The target was a flavoprotein from Paraeggerthella.

Target sequence: MSGRLVIYDAGDLGEEAFERGFSDQDTMFSATPEVRMCIGCFGCWVKTPGTCVLRDRCQQMPQLLRQSDAVVVVSPLVYGGYSCSVKAVFDRSIGYLLPYFRMVDGQMHHAMRYDHAYRQEVHFYGPSTHEERDLARRFVRANAVNFNVSEVDVHFHEGVEQAKEAAL

Starting binder sequence: GEELLREALEIAREVHNIVAELDRKGKITVGNARFVFAFIKYFLKDARRYAEAGTPIPEYDLRNYHSILQHRLEFYRQLQ

The two are predicted to dock like this:
Amino acid sequence: MSGRLVIYDAGDLGEEAFERGFSDQDTMFSATPEVRMCIGCFGCWVKTPGTCVLRDRCQQMPQLLRQSDAVVVVSPLVYGGYSCSVKAVFDRSIGYLLPYFRMVDGQMHHAMRYDHAYRQEVHFYGPSTHEERDLARRFVRANAVNFNVSEVDVHFHEGVEQAKEAAL
Amino acid sequence: GEELLREALEIAREVHNIVAELDRKGKITVGNARFVFAFIKYFLKDARRYAEAGTPIPEYDLRNYHSILQHRLEFYRQLQ
Repeated sequence: MSGRLVIYDAGDLGEEAFERGFSDQDTMFSATPEVRMCIGCFGCWVKTPGTCVLRDRCQQMPQLLRQSDAVVVVSPLVYGGYSCSVKAVFDRSIGYLLPYFRMVDGQMHHAMRYDHAYRQEVHFYGPSTHEERDLARRFVRANAVNFNVSEVDVHFHEGVEQAKEAAL
Repeated sequence: GEELLREALEIAREVHNIVAELDRKGKITVGNARFVFAFIKYFLKDARRYAEAGTPIPEYDLRNYHSILQHRLEFYRQLQ
């Protein structure tokens, strides 16, 4: 059903403490445990179109994205981008895209597998410089265009607790 | 079959050459070029795996490789 998908890396806070307080209508997806990194095999385009060949929690990420009206991402800010764990979730999600290109506002982007769009809200936490924040905004917006995201908001917080409170 | 595989291999070579040229001219990003090269490398590796095993690459997989490569060839030719 439609609802929010919350993809998060809670750092030292832990999953149980992070998830406490979110609505039972939210689908919670922790990026840290049992998530294998993408192995670069392109099986989600060639062998099982739309579905990752690796059999873990990320295998159905394209379907989770397709079912969601909004995606909320909570991640520490690492070198102007997502943590490695959150990045791995998005890398494993490329079956949501088609391998074919189209031009969008003069830029080359993937065509969409589904007639679907979700709103995206990103909460970064941890210390950051102005340059890192600018880079993160550009990275998130570029990624969002590839995933056919309808609206993108990016926020920065001092710590994971503040990011969680903003994401509730 | 063998004809489709030969065609896909020829298209892959041409796509590689065009993307390398576009990259040299700054007409695509380095990241986009590297992604295409990785796809071609994986296709060649997969095709070689089946050849070494003495079995044909599955028709379903081959049709998907060919379709993707043909689309990419047509797309990148327009950017030249």

Every structure and outcome here is computational: a model's assessment of the predicted interface, not an assay, decided how each mutant fared.

We begin with Asp61Glu, on the binder's third helix. Asp61 rested against the target's Val46 and formed a salt bridge with its Lys47. The model suggested that the swap left affinity about where it was. Glutamate kept both interactions and added some packing against Lys47, so either acid could apparently reach the lysine. The starting design remained the baseline.

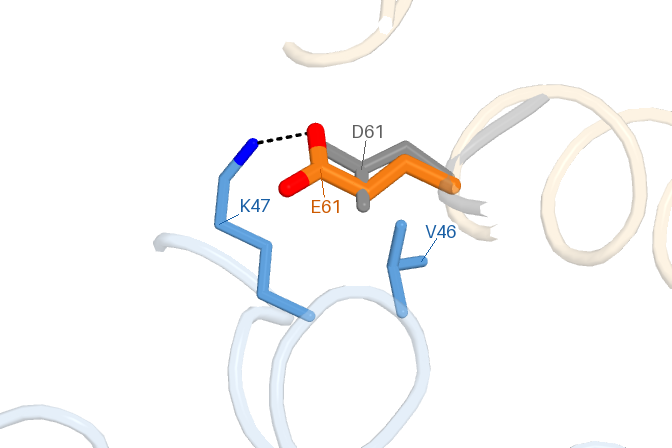
The binder's Asp61Glu beside target Val46 and Lys47, with the old side chain gray, the new one orange and the target's residues blue. Here and below, any dashes link polar atoms that lie close in one sampled model; the text goes by what most predictions agree on, which may be fewer bonds.

Next came a pair on the second helix, Phe39Asp and Asp46Asn. Phe39 lay against the target's Phe42 and Val46, while the binder's Asp46 paired with target Lys47. The double mutation severely compromised predicted affinity and was dropped. The model could no longer place the binder with confidence. Pushing a charge into a greasy patch is usually costly, but a salt bridge was given up too, and we cannot divide the blame.

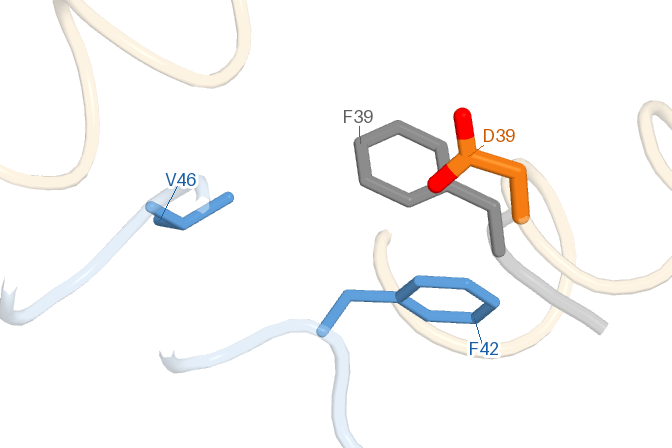
Phe39Asp on the binder, with target Phe42 and Val46.

On the third helix, Tyr60Thr was combined with Ile68Arg. Tyr60 touched the target's Pro49, and Ile68 sat against its loop residues Pro99 and Tyr100. Predicted target engagement fell far below the baseline, and neither swap was kept. No reliable bound arrangement emerged. A long, charged arginine may have fitted poorly among those rings, though the shortening at position 60 could also have contributed.

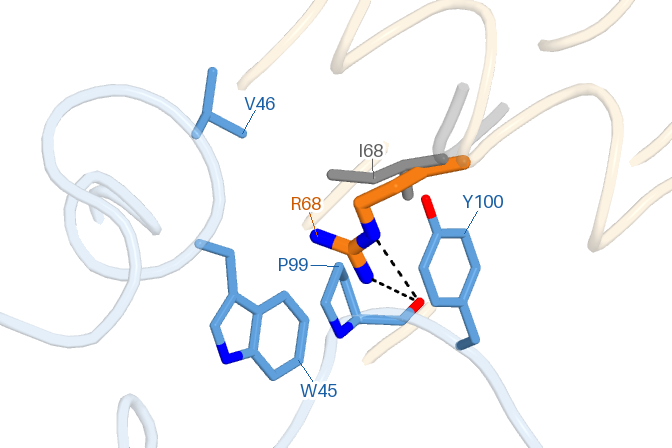
Ile68Arg on the binder, with target Trp45, Val46, Pro99 and Tyr100.

Now consider Tyr42Gln. This tyrosine, on the binder's second helix, leaned on Cys41 and Phe42 in a target loop. The swap improved predicted binding and gave us a new baseline. Glutamine touched the same residues, and the binder's Phe39 now reached the target's Trp45 as well. Perhaps the slimmer side chain let the helix settle more snugly.

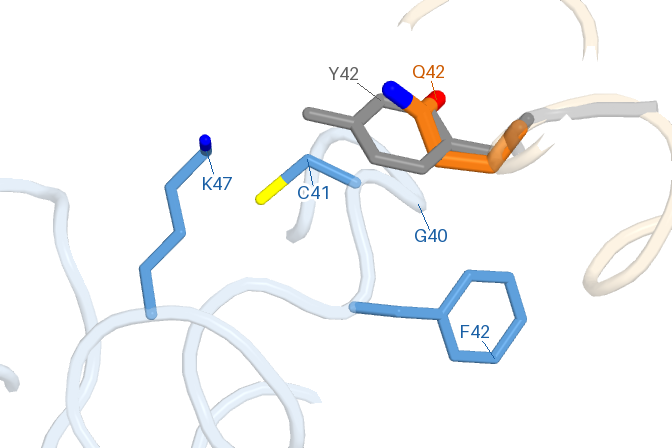
Tyr42Gln on the binder, with target Gly40, Cys41, Phe42 and Lys47.

The next mutant was Arg72Trp, on the third helix. Arg72 hydrogen-bonded to the backbone of the target's Pro99 and lay against its Phe101. Computed affinity improved over the baseline, and the tryptophan was carried forward. It preserved both interactions, since its ring NH can also donate a hydrogen bond. The likely advantage was a broad, uncharged aromatic surface next to Phe101.

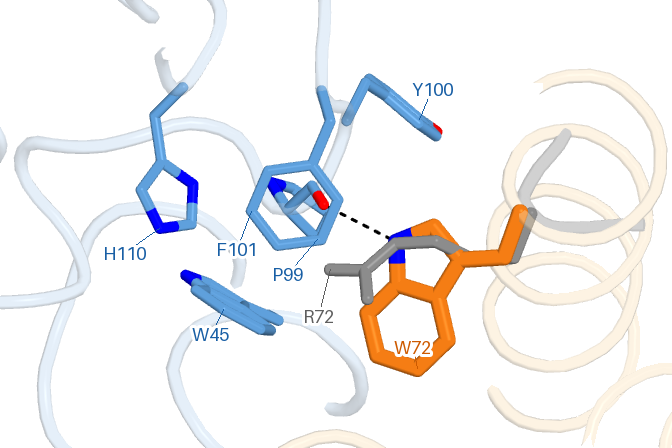
Arg72Trp on the binder, with target Trp45, Pro99, Tyr100, Phe101 and His110.

Then came Phe39Leu, at a binder position that by now touched the target's Phe42, Trp45 and Val46. Per the model, the swap probably did little to alter affinity, and Phe39 stayed. Leucine gave up Val46 but held on to the aromatic residues, which suggested that a somewhat smaller hydrophobic side chain could serve here.

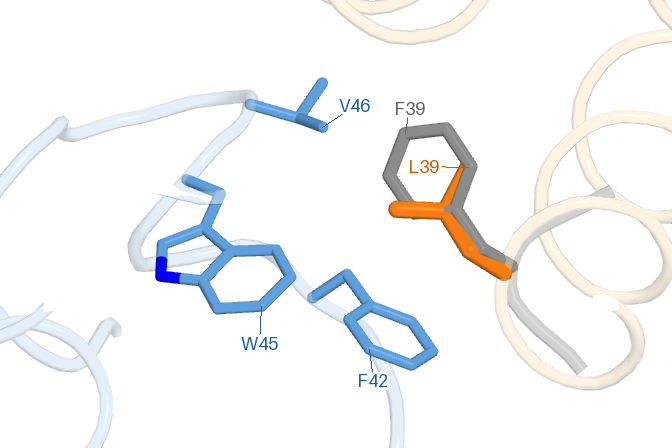
Phe39Leu on the binder, with target Phe42, Trp45 and Val46.

Asn64Thr and Tyr76Lys arrived together on the third helix. Asn64 packed against the target's Val46 and hydrogen-bonded to its backbone, whereas Tyr76 only grazed target Phe101 and Met108. The model suggested that the pair left affinity far lower than before, so it was discarded.

Thr64 still touched Val46 but made no hydrogen bond, and Lys76 found no lasting partner. The binder's Tyr60 left Pro49, while its Ile28 and Asn32 met Met108 and its Phe35 met Ile94. The lost backbone bond was a plausible cause, although neither swap was tested alone.

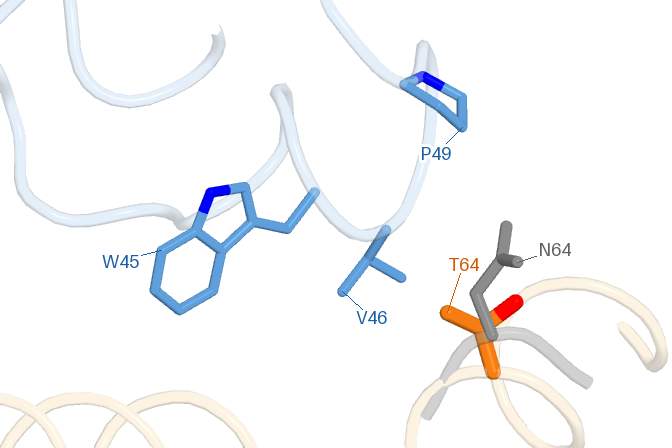
Asn64Thr on the binder, with target Trp45, Val46 and Pro49.

The following mutant joined Phe35Glu, on the second helix, to Tyr60Phe. Phe35 lay on the target's Phe42 and Trp45, and Tyr60 on its Pro49. This mutation boosted predicted affinity, and both swaps entered the baseline.

Glu35 retained the packing and added a hydrogen bond to the target's His110, while Phe60 stayed on Pro49. Elsewhere, the binder's Tyr76 settled onto Phe101 and Met108, its Gln42 slipped off Phe42, and its Phe75 lost touch with Arg102. Glutamate may have suited the spot by offering a short nonpolar stem and a tip for the histidine, but this mutant could not separate the swaps.

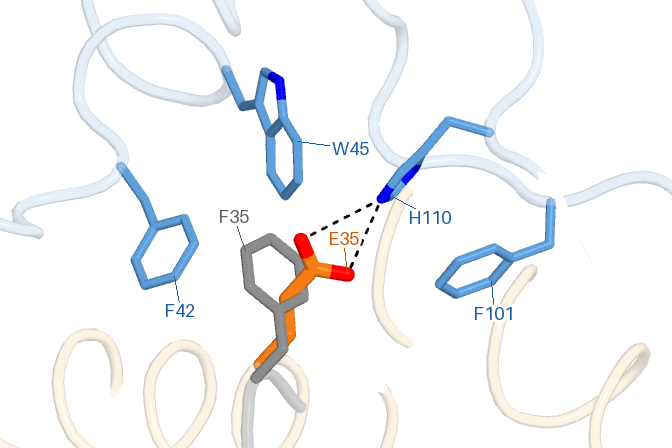
Phe35Glu on the binder, with target Phe42, Trp45, Phe101 and His110.

Asp46Glu was then paired with Tyr76Leu. The binder's Asp46 had its salt bridge to target Lys47, and Tyr76 rested on target Phe101 and Met108. Modelled target engagement improved relative to the baseline, and both swaps were retained.

Curiously, Glu46 only brushed Lys47, and Leu76 only brushed Met108. The gains lay elsewhere: the binder's Ile28 packed against Met108, Asn32 hydrogen-bonded to that residue's backbone, and Val36 reached Phe101, although Glu35 left Trp45. We might infer that the binder reseated itself against the target's strands, without knowing which swap was responsible.

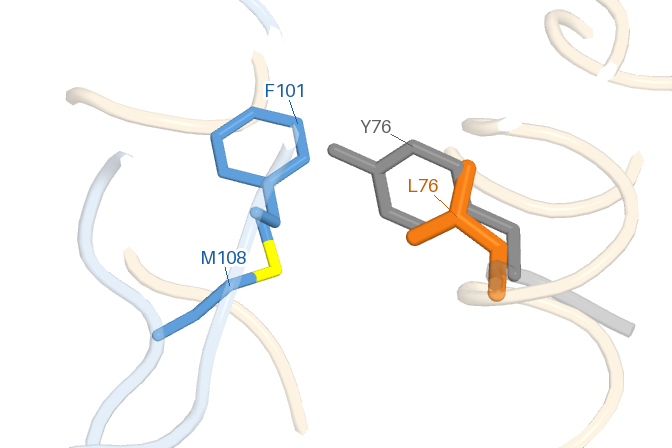
Tyr76Leu on the binder, with target Phe101 and Met108.

We turn to Asn32Val, on the second helix, where the asparagine touched the target's Met108 and bonded to its backbone. The swap had no appreciable effect on predicted binding and was not adopted. Valine lost the hydrogen bond but packed against both Phe101 and Met108, and the binder's Leu79 also reached Met108. Either the packing compensated or the bond had been worth little.

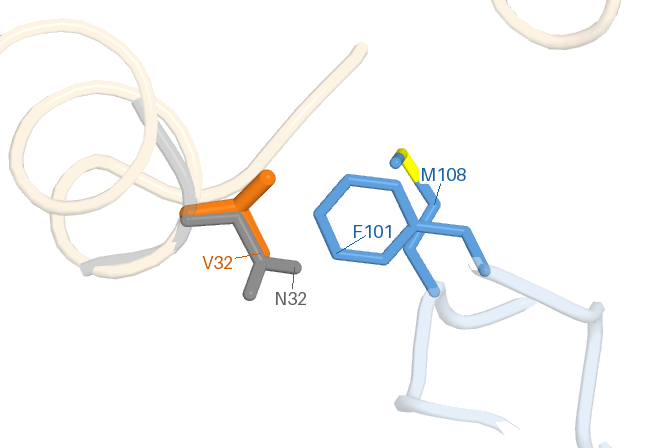
Asn32Val on the binder, with target Phe101 and Met108.

Asn32Gly removed that same side chain altogether, and with it the group that bonded to the target's Met108. Computed affinity stayed near the baseline, which kept its asparagine. Glycine made only glancing contact with Met108. With no packing to compensate this time, the simpler reading was that position 32 contributed little.

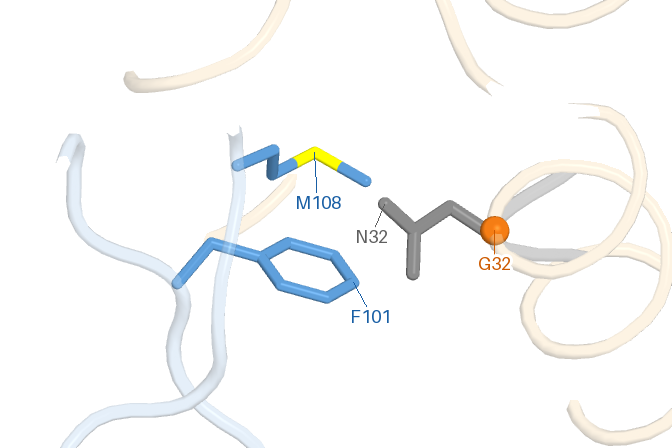
Asn32Gly on the binder, with target Phe101 and Met108.

Phe60Tyr restored the original residue where the binder's phenylalanine touched target Pro49. Per the model, it probably did not change affinity, and Phe60 remained. Tyrosine met Pro49 just as phenylalanine had. The hydroxyl therefore seemed unimportant, which pointed to Phe35Glu as the source of the earlier paired gain, although the surrounding design had since changed.

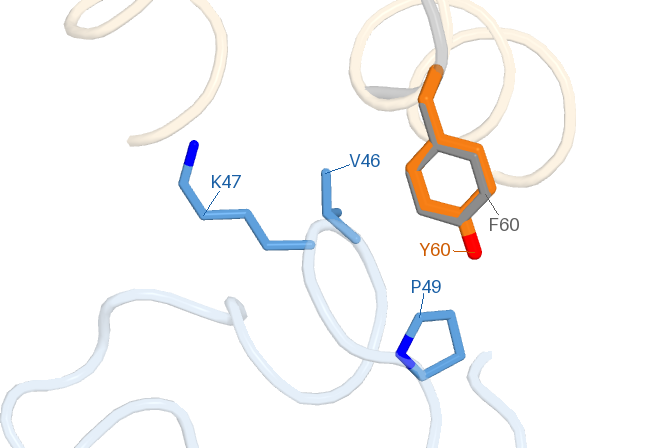
Phe60Tyr on the binder, with target Val46, Lys47 and Pro49.

Another pair followed, Glu46Gln and Phe75Tyr. Glu46 was only skimming the target's Lys47, while Phe75, on the third helix, spread across target strand residues Phe101, Arg102, Met103 and Met108. The model suggested that these swaps left affinity lower than before, and they were set aside. Gln46 had no steady partner, and Tyr75 lost Met103. A hydroxyl may have been unwelcome on that largely nonpolar surface, but the loss of charge near Lys47 could not be excluded.

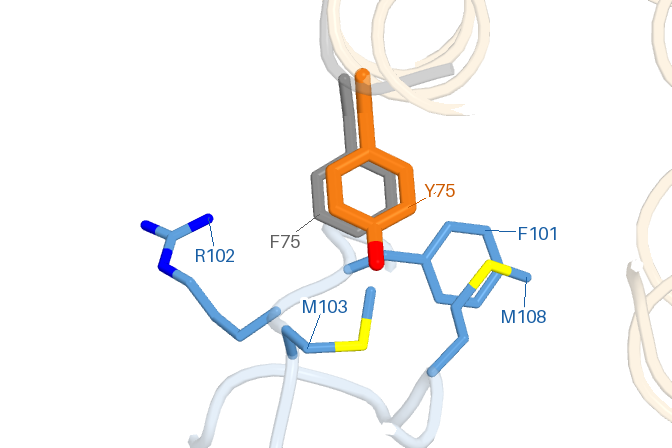
Phe75Tyr on the binder, with target Phe101, Arg102, Met103 and Met108.

Phe60Leu replaced the binder ring that rested on the target's Pro49. The mutation spared predicted affinity, and the baseline stood. Leucine made no sustained contact with the target, so the Pro49 contact looked dispensable. In hindsight, that made Ile68Arg the likelier culprit when it was paired with Tyr60Thr, though threonine itself was never tried alone.

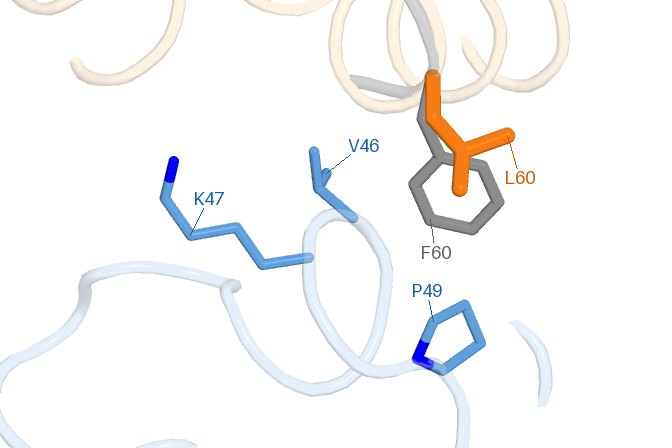
Phe60Leu on the binder, with target Val46, Lys47 and Pro49.

Phe39Leu then returned in the updated baseline, where Phe39 still touched the target's Phe42, Trp45 and Val46. Predicted engagement was comparable to the baseline, and phenylalanine was kept. Leucine again let go of Val46, while the binder's Glu35 regained Trp45 and its Gln42 lost the contact it had recovered with Phe42. Covering the target's aromatic residues seemed to be enough.

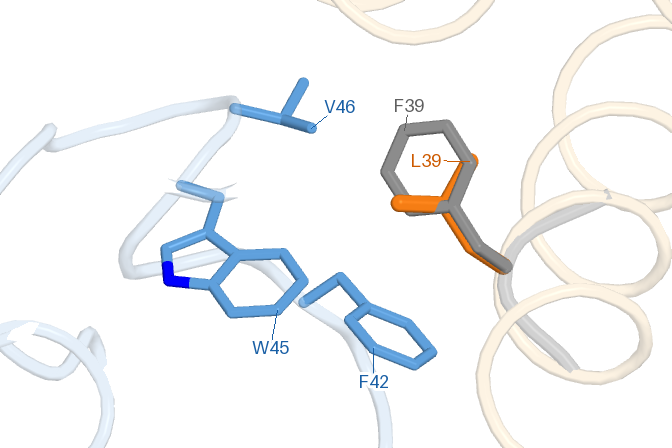
Phe39Leu in the updated binder, with target Phe42, Trp45 and Val46.

With Trp72Phe, we revisit the binder residue that bonded to the backbone of target Pro99 and packed against Phe101. The swap left modelled binding essentially unchanged, and Trp72 stayed. Phenylalanine kept the packing without the hydrogen bond, and the binder's Leu76 drew closer to Met108. Arginine had made that bond and phenylalanine could not, so aromatic character seemed the better explanation for tryptophan's earlier gain.

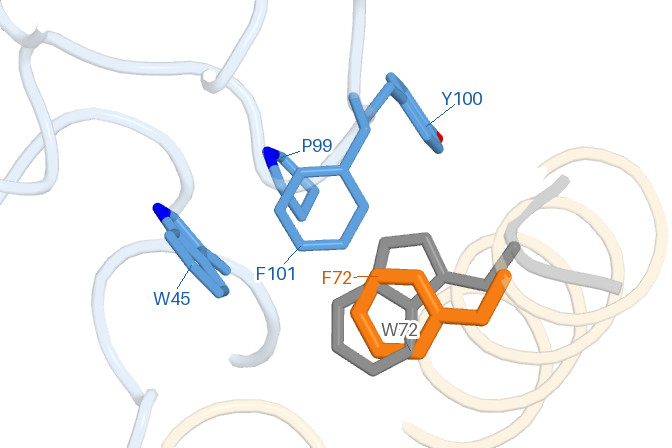
Trp72Phe on the binder, with target Trp45, Pro99, Tyr100 and Phe101.

Phe39Tyr was next combined with Asn64Val. Phe39 covered the target's Phe42, Trp45 and Val46, and Asn64 held the backbone of Val46. Predicted affinity was greatly diminished versus the baseline, and the pair was rejected.

Tyr39 kept the same partners, while Val64 touched Val46 without a hydrogen bond. The binder's Phe60 left Pro49 and its Ser67 lost a hydrogen bond to Tyr100, although Glu35 and Trp72 gained contact with Trp45. As with threonine, losing Asn64's backbone bond accompanied a large drop. That repetition implicated the asparagine, though burying the new hydroxyl at position 39 may also have hurt.

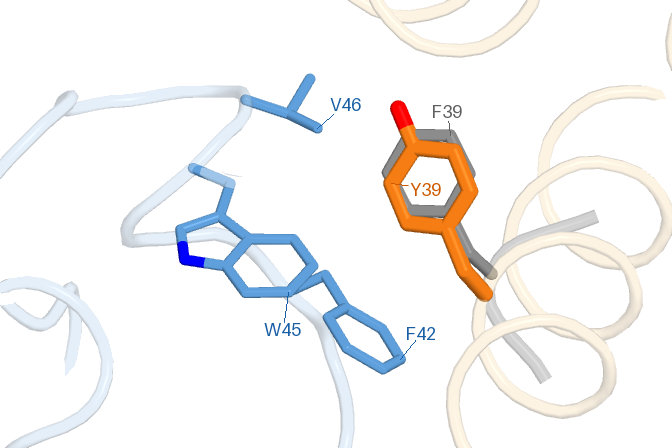
Phe39Tyr on the binder, with target Phe42, Trp45 and Val46.

Glu46Tyr put a ring where the binder's glutamate had been grazing target Lys47. Per the model, it probably left affinity much the same, and Glu46 was kept. Tyrosine both packed against Lys47 and hydrogen-bonded to it, for no clear gain. A negative charge thus appeared unnecessary here, which shifted suspicion for the earlier paired loss toward Phe75Tyr.

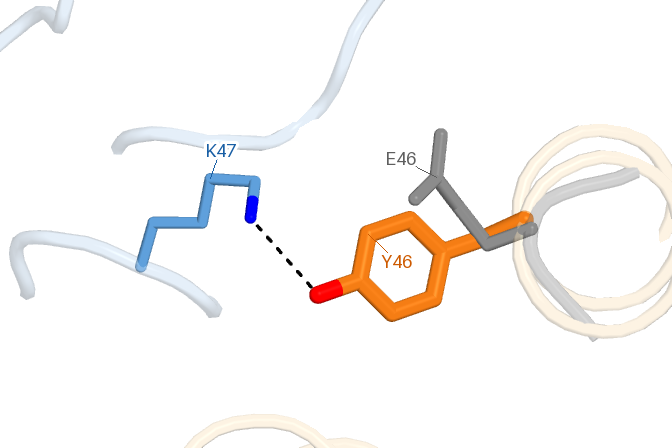
Glu46Tyr on the binder, with target Lys47.

The best design overall therefore carried Phe35Glu, Tyr42Gln, Asp46Glu, Tyr60Phe, Arg72Trp and Tyr76Leu. Its predicted binding was far better than that of the starting design, and its interface was modelled with confidence.

Final binder sequence: GEELLREALEIAREVHNIVAELDRKGKITVGNAREVFAFIKQFLKEARRYAEAGTPIPEFDLRNYHSILQHWLEFLRQLQ

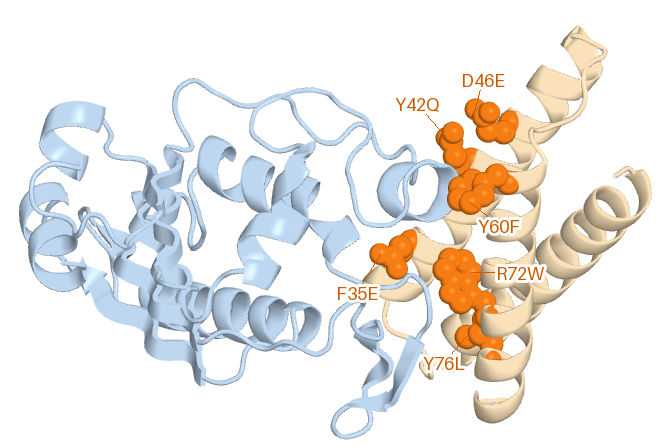
The whole final complex, with the target pale blue, the binder pale orange and the side chains that differ from the start as orange spheres.

So what did this target want from a binder? Around the target's Phe42, Trp45 and Val46, the predictions favored a hydrophobic residue at binder position 39, either phenylalanine or leucine, with glutamine rather than tyrosine at 42 and a glutamate at 35 reaching target His110. They also appeared to favor Asn64, bonded to the backbone of Val46. Either acid at binder position 61 could pair with target Lys47.

Along the target's stretch from Pro99 to Met108, the predictions favored nonpolar cover from the binder: isoleucine at 68, tryptophan or phenylalanine at 72, and phenylalanine at 75. The binder's Ser67 and His71 met target Tyr100 but were never varied. Positions 32, 46 and 60 tolerated quite different side chains, and additional contacts at 32 and 46 brought no predicted benefit.

The things to avoid came from paired swaps, so they remain inferences: a charge at binder position 39 or 68, a hydroxyl on the ring at 75 and perhaps at 39, and any replacement for Asn64 that gives up its hold on the target's backbone.